Scientist: The target is the MbtH protein from Cupriavidus, with this sequence: MQTPTLTVSDQHRTVVLHVFEVQPQQYTWQLVLEEHCGAADCDCIIDAPLRWPTRAQAQAAGWAECNRLLHGPRTTA

The starting minibinder is: GPLEKLSKAERERINRIFDEMMESYERYMARMGPGASPDKARRLLDALRMFAAAPSVAAAEEALRVFNRINPPN

A model of the two together, with the target as the first chain:
Amino acid sequence: MQTPTLTVSDQHRTVVLHVFEVQPQQYTWQLVLEEHCGAADCDCIIDAPLRWPTRAQAQAAGWAECNRLLHGPRTTA
Amino acid sequence: GPLEKLSKAERERINRIFDEMMESYERYMARMGPGASPDKARRLLDALRMFAAAPSVAAAEEALRVFNRINPPN
Repeated sequence: MQTPTLTVSDQHRTVVLHVFEVQPQQYTWQLVLEEHCGAADCDCIIDAPLRWPTRAQAQAAGWAECNRLLHGPRTTA
Repeated sequence: GPLEKLSKAERERINRIFDEMMESYERYMARMGPGASPDKARRLLDALRMFAAAPSVAAAEEALRVFNRINPPN
């Protein structure tokens, strides 16, 4: 089964979102962050700390985290 | 907890809610382009996180209602 991959980028970094099933009806996400720093070893892998019962919820969580990282926090609190 | 036991009908409803949220979000971003409000985009993403964390179909539908209040579907 092929896991959907979504890529979101800005001028600072590229984030690749992977969503996959770890057990029946247990989905999670993984982000691969590629910093635009000029070095090949800037990549970072972030694994979700949670599981979701549906692919859609895992994807929603991953998508939101992806956009949070790219757009940055807007609050000082 | 109750999260690990969803019926087929419940999973299908959750999938439809997600599809609607994503279609609406993409429509908002395409319409606004460079003029998209960072605050509004953040609020839409917060509603999406509310959906992801939903412990039931009812909670997922509430997340969609919040989403649609921020970004009406017309």

All structures and binding changes here are computed predictions, not laboratory measurements.

Quick sanity check on binder mutation A54H: gain, loss, or wash?

Colleague: A large predicted loss. The binder's A54 sits in a loop and hydrogen-bonds through its backbone to target Q57. With histidine, no reliable complex emerges, perhaps because that close backbone approach leaves little room for a ring. The starting design remains the incumbent.

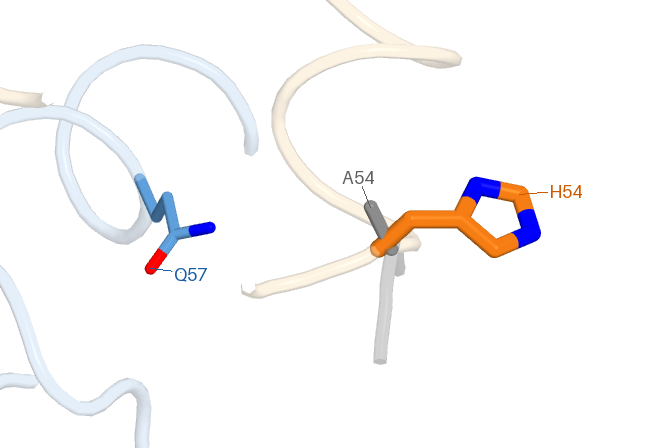
A54H beside target Q57, with the old side chain in gray, the new one in orange and the target in blue. In every panel, a dashed line is a polar contact in that particular model; the text follows the consensus of the predictions, so the two can differ.

Scientist: Choose one label for L48I: beneficial, detrimental, or neutral.

Colleague: Neutral, as modelled, so it isn't kept. In the binder's second helix, leucine rests against target W63, while isoleucine touches both W63 and A60. A close approach of like charges, binder R49 and target R68, also disappears, without evident benefit. Either hydrophobic shape seems to serve.

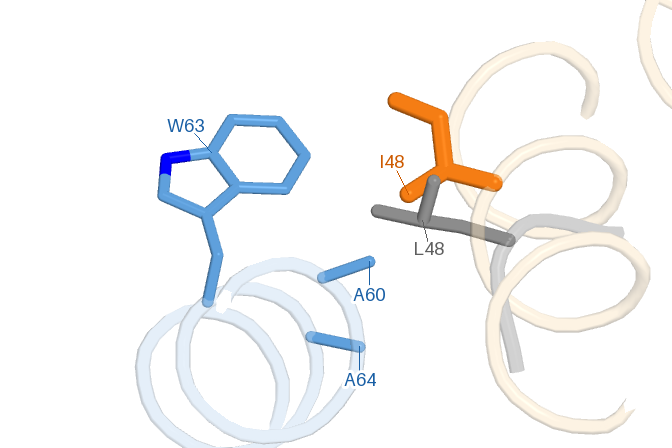
L48I with target A60, W63 and A64.

Scientist: What is the impact of R42H/A52L on binding strength?

Colleague: Predicted binding strength drops sharply. Both sit in the binder's second helix. R42 has no consistent partner, whereas A52 lies against target A61 and hydrogen-bonds through its backbone to target W52. The mutant can't be placed with confidence. Crowding by leucine is plausible, though this pair doesn't separate the mutations.

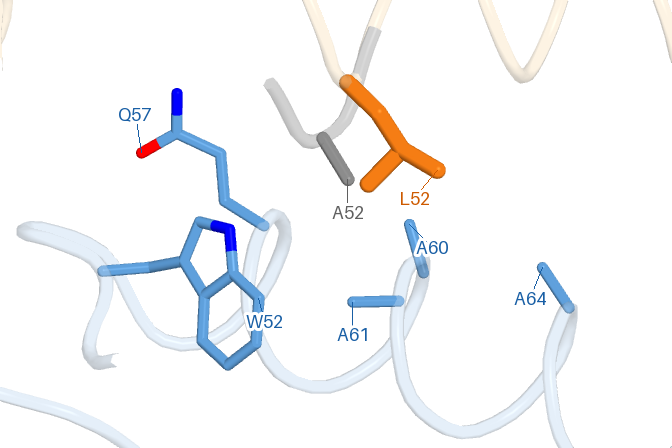
A52L with target W52, Q57, A60, A61 and A64.

Scientist: If the binder carried L3Y, would its binding get stronger?

Colleague: No, it is expected to stay about the same. L3, in the binder's opening loop, only grazes target P53, and tyrosine finds no lasting contact. Binder R11 picks up target Q25, but the incumbent stands.

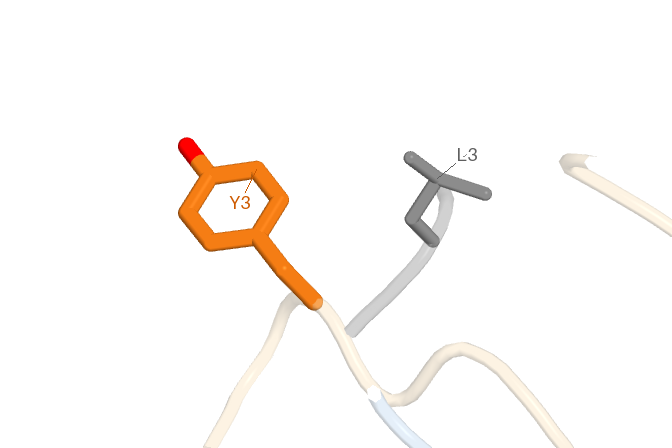
L3Y, with the old binder laid onto the new pose and no target residue near enough to draw.

Scientist: Is Y25V/A52K a gain, a loss, or a wash?

Colleague: A heavy loss in the predictions, with no dependable bound arrangement. In the incumbent, Y25 on the first helix leans on target W63, and A52 meets target W52 and A61. Valine removes an aromatic surface, while lysine puts a long, charged chain in alanine's place. Either could be responsible.

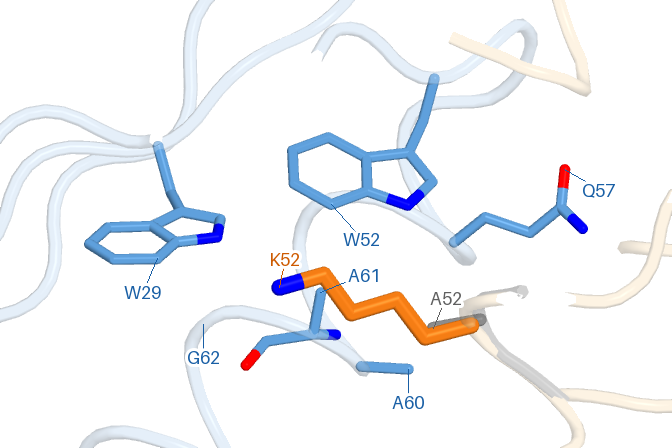
A52K laid onto the earlier design's pose, with target residues including W29, W52 and A61.

Scientist: Which label fits E26M/A41V: beneficial, detrimental, or neutral?

Colleague: Beneficial, by prediction, and this mutant becomes the incumbent. Neither original residue holds a steady contact. Now M26, on the binder's first helix, lies against target W63, and V41, on the second, brushes target H71. Binder R11 gains contact with target Q25 and a hydrogen bond to the target's P53 backbone, while binder R49 bonds to the backbone of target A64. Methionine should suit a tryptophan face better than charged glutamate does, but the credit belongs to the pair.

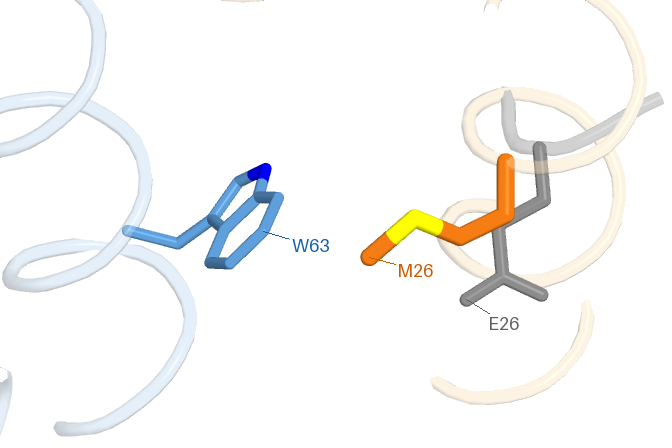
E26M with target W63.

Scientist: Identify the impact of A52R on binding strength.

Colleague: Computed binding strength decreases greatly. The incumbent's A52 nestles against target A60 and A61, its backbone bonded to target W52. Arginine leaves no trustworthy pose. This mutation isolates the position, and suggests that a long, charged side chain doesn't fit against those small alanines.

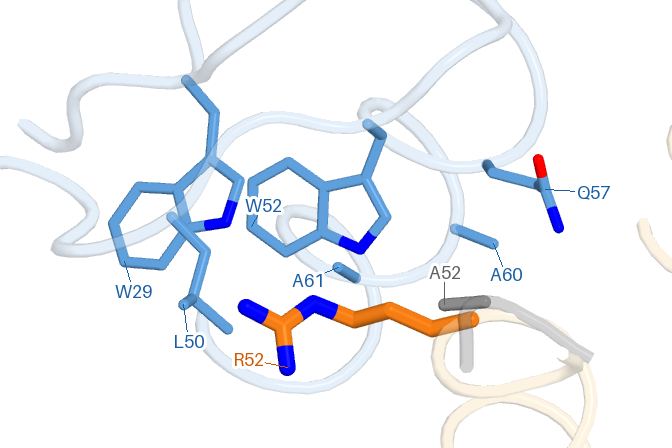
A52R laid onto the earlier design's pose, with target residues including W52, A60 and A61.

Scientist: Would V41Y/A52L make binding stronger?

Colleague: No, it is predicted to weaken instead. Binder Y41 engages target H71 more fully than valine does. L52 still touches target A60 and A61 but loses the backbone bond to target W52. Binder N15 gains contact with target A56, and F18 with target W63, yet M26 leaves that tryptophan, and the bonds from binder R11 and R49 to the target backbone go. Leucine may be shifting the whole fit, although tyrosine could contribute.

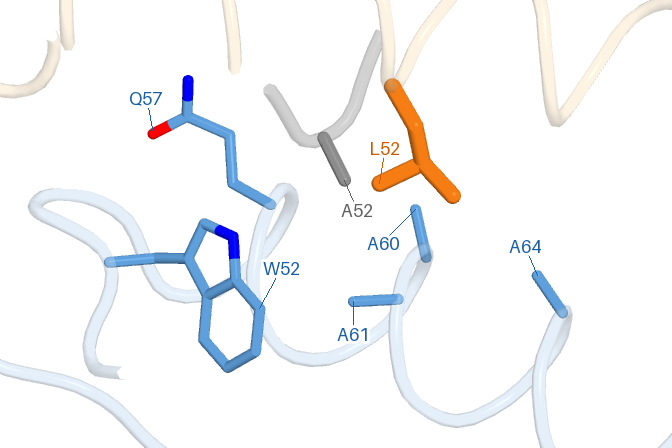
A52L among target W52, Q57, A60, A61 and A64.

Scientist: Quick check on Y25T/R49Y: gain, loss, or wash?

Colleague: A modelled loss. Binder T25 still reaches target W63, though threonine offers less surface than tyrosine. On the second helix, Y49 lies against target A64 and R68 but lacks arginine's hydrogen bond to the A64 backbone. The like-charge pairing is gone, and binder D46 forms a salt bridge with target R68. Apparently that can't repay the lost ring, the lost bond, or both.

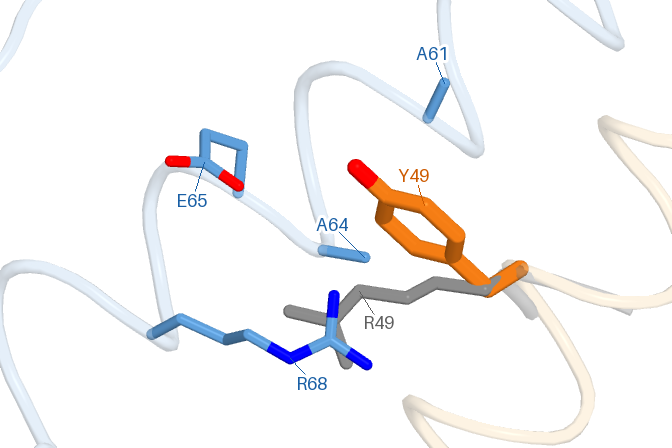
R49Y with target A61, A64, E65 and R68.

Scientist: Is F18L/M26Y beneficial, detrimental, or neutral?

Colleague: Neutral in the predictions, so neither is carried forward. On the binder's first helix, L18 covers target A56, Q59 and A60 as phenylalanine does, and Y26 keeps the contact with target W63 while adding a hydrogen bond to it. Other gains include binder E4's backbone bonding to target Q25, but binder R11 lets go of target Q25 and the P53 backbone. These changes may simply cancel.

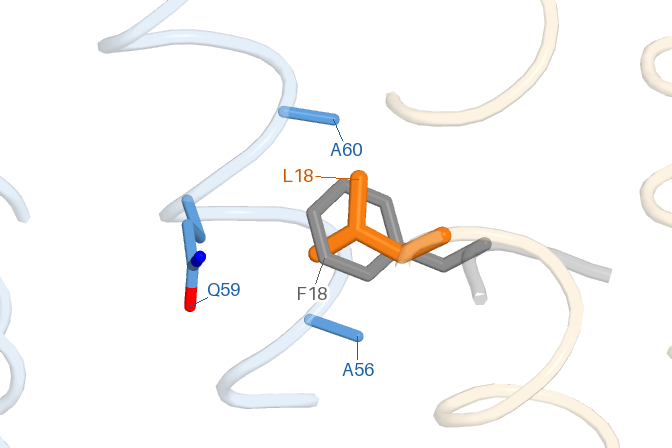
F18L with target A56, Q59 and A60.

Scientist: How does E4P affect binding strength?

Colleague: Predicted binding strength increases, and E4P joins the incumbent. Glutamate in the opening loop only skims target Q25 and P53, whereas proline settles against P53, and binder L3 reaches target R51. Proline's rigid, nonpolar ring may steady this loop against the target's. Farther away, binder A52 switches its backbone bond from target W52 to Q57 and leaves target A60, and binder R11 loses its bond to target P53.

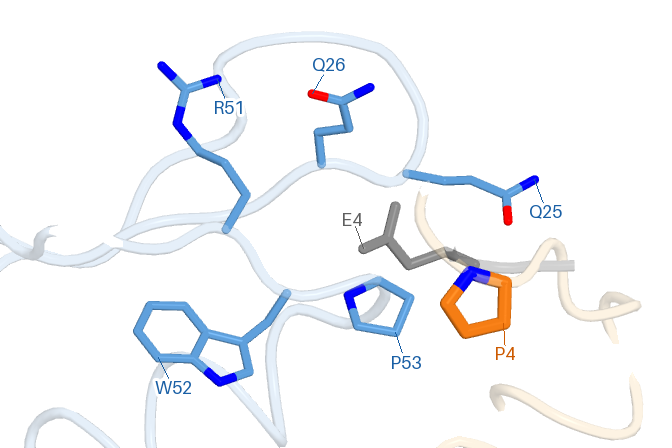
E4P with target Q25, Q26, R51, W52 and P53.

Scientist: If the binder carried F51G, would it bind more strongly?

Colleague: No, it is expected to weaken severely. F51, on the binder's second helix, spreads over target A56, Q57 and A60, with its backbone bonded to Q57. The glycine mutant has no convincing docked structure. Losing the ring probably hollows out the interface, and glycine may also loosen the helix.

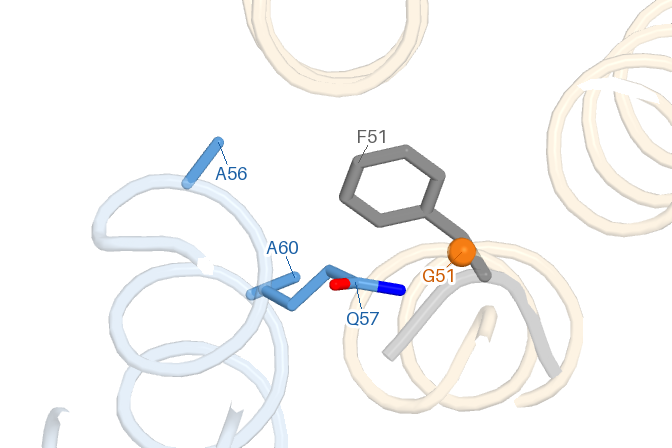
F51G laid onto the earlier design's pose, with target A56, Q57 and A60.

Scientist: And F18G: gain, loss, or wash?

Colleague: A predicted gain, making this the incumbent. Phenylalanine covers target A56, Q59 and A60, while glycine hardly reaches A56. However, binder N15 now sits against target A56 and hydrogen-bonds to the backbone of target R55 and A56. Removing the bulk may let the first helix approach closely enough for those bonds, which the still sizeable leucine would not allow.

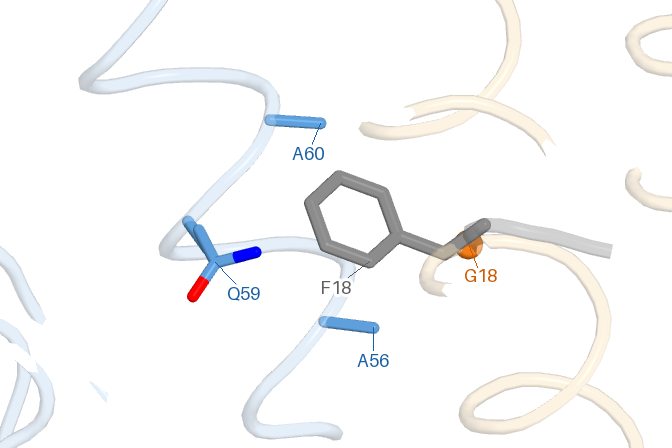
F18G with target A56, Q59 and A60.

Scientist: Choose a label for D19A: beneficial, detrimental, or neutral.

Colleague: Neutral, as computed, and D19 stays. Alanine removes a salt bridge from the binder's first helix to target R55, and binder N15 loses its bond to that residue's backbone. The salt bridge may be worth little because water competes for both charges.

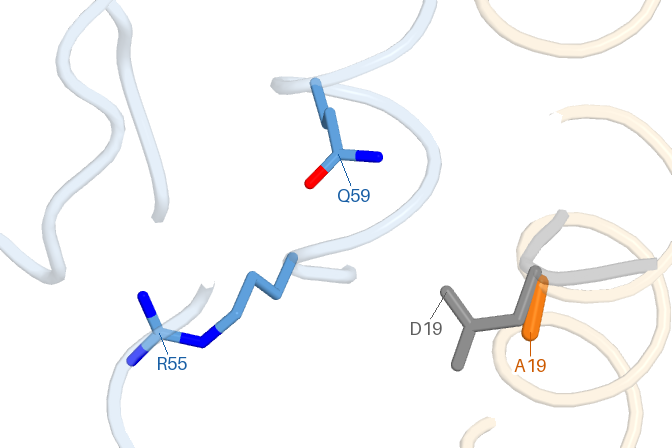
D19A with target R55 and Q59.

Scientist: What does M29Q do to binding strength?

Colleague: Modelled binding strength is essentially unaffected. Neither side chain at this first-helix position keeps contact with the target, which probably explains why the added polarity matters so little. The incumbent is unchanged.

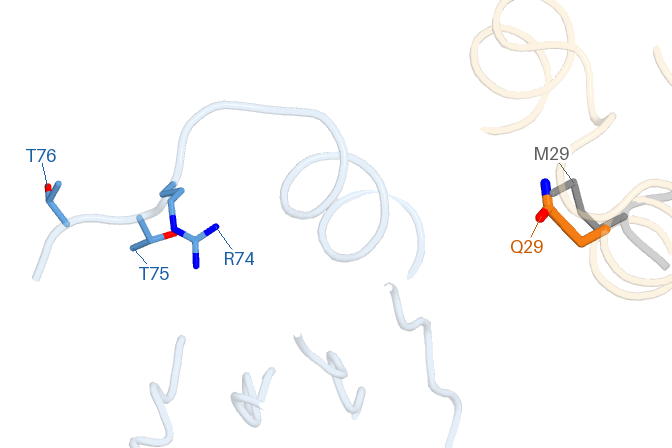
M29Q with target R74, T75 and T76.

Scientist: With G18D/M26H, would binding get stronger?

Colleague: No, it is predicted to become far weaker. Binder D18 presses on target A56, and H26 still meets target W63, but binder N15 loses its whole hold on target R55 and A56. Aspartate may displace it while burying a charge against a nonpolar surface, and histidine may be a poorer partner for tryptophan. Their shares can't be separated.

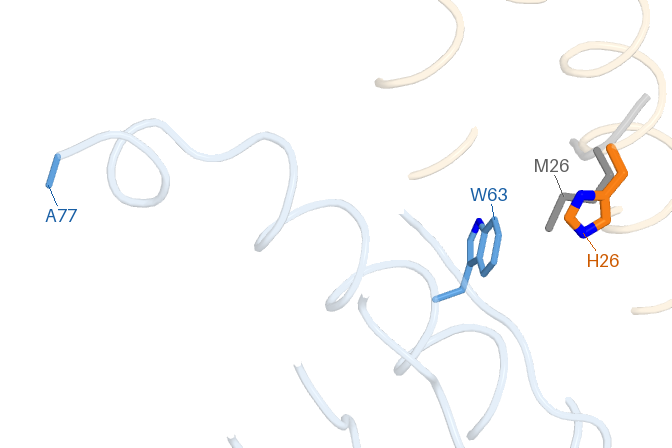
M26H with target W63 and A77.

Scientist: Quick sanity check on N15D: gain, loss, or wash?

Colleague: A predicted wash, so asparagine stays. Aspartate on the first helix keeps the hydrogen bonds to the backbone of target R55 and A56, and rests against R55 as well as A56. Both side chains offer a similarly placed oxygen to accept such bonds, which seems more important than charge.

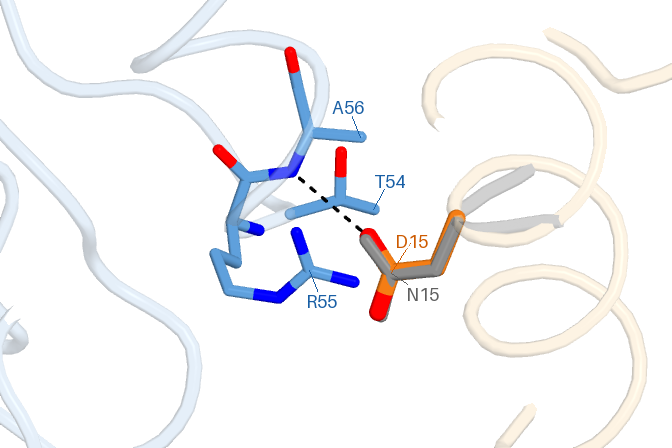
N15D with target T54, R55 and A56.

Scientist: Which design ranks best overall?

Colleague: The one carrying E4P/F18G/E26M/A41V, which has a confidently modelled interface and far better predicted binding than the start: GPLPKLSKAERERINRIGDEMMESYMRYMARMGPGASPDKVRRLLDALRMFAAAPSVAAAEEALRVFNRINPPN

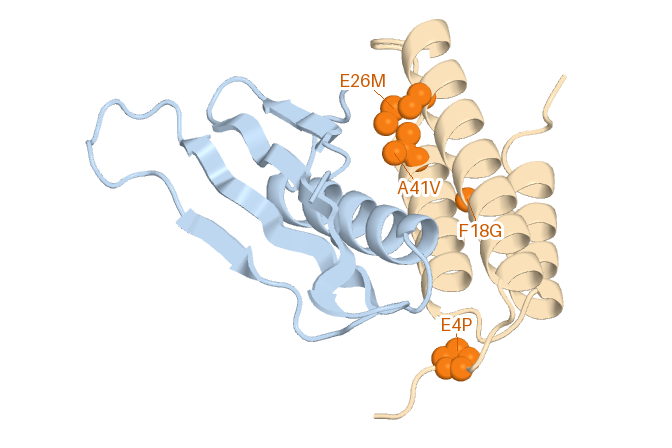
The final complex, with the target in pale blue, the binder in pale orange and side chains that differ from the start as orange spheres.

Scientist: So what does this target want from a binder?

Colleague: The predictions favor nonpolar cover along the target's helix. Binder F51 lies over target A56, Q57 and A60, with leucine or isoleucine at binder position 48 nearby, while binder M22, Y25 and M26 gather around target W63. In the binder's opening loop, proline at 4 is favored, joining L3 and L6 against target P53.

They also favor close approaches that permit hydrogen bonds. That means alanine at binder positions 52 and 54, whose backbones bond to target Q57, and glycine at 18, with asparagine or aspartate at 15 reaching the backbone of target R55 and A56. Binder R49 bonds to the backbone of target A64, while binder positions 19 and 29 tolerate the substitutions tried.

In the binder, the predictions argue against bulky residues at 52 or 54 and against stripping the ring from 51. Y25T/R49Y and G18D/M26H are also disfavored, though each is assessed only as a pair.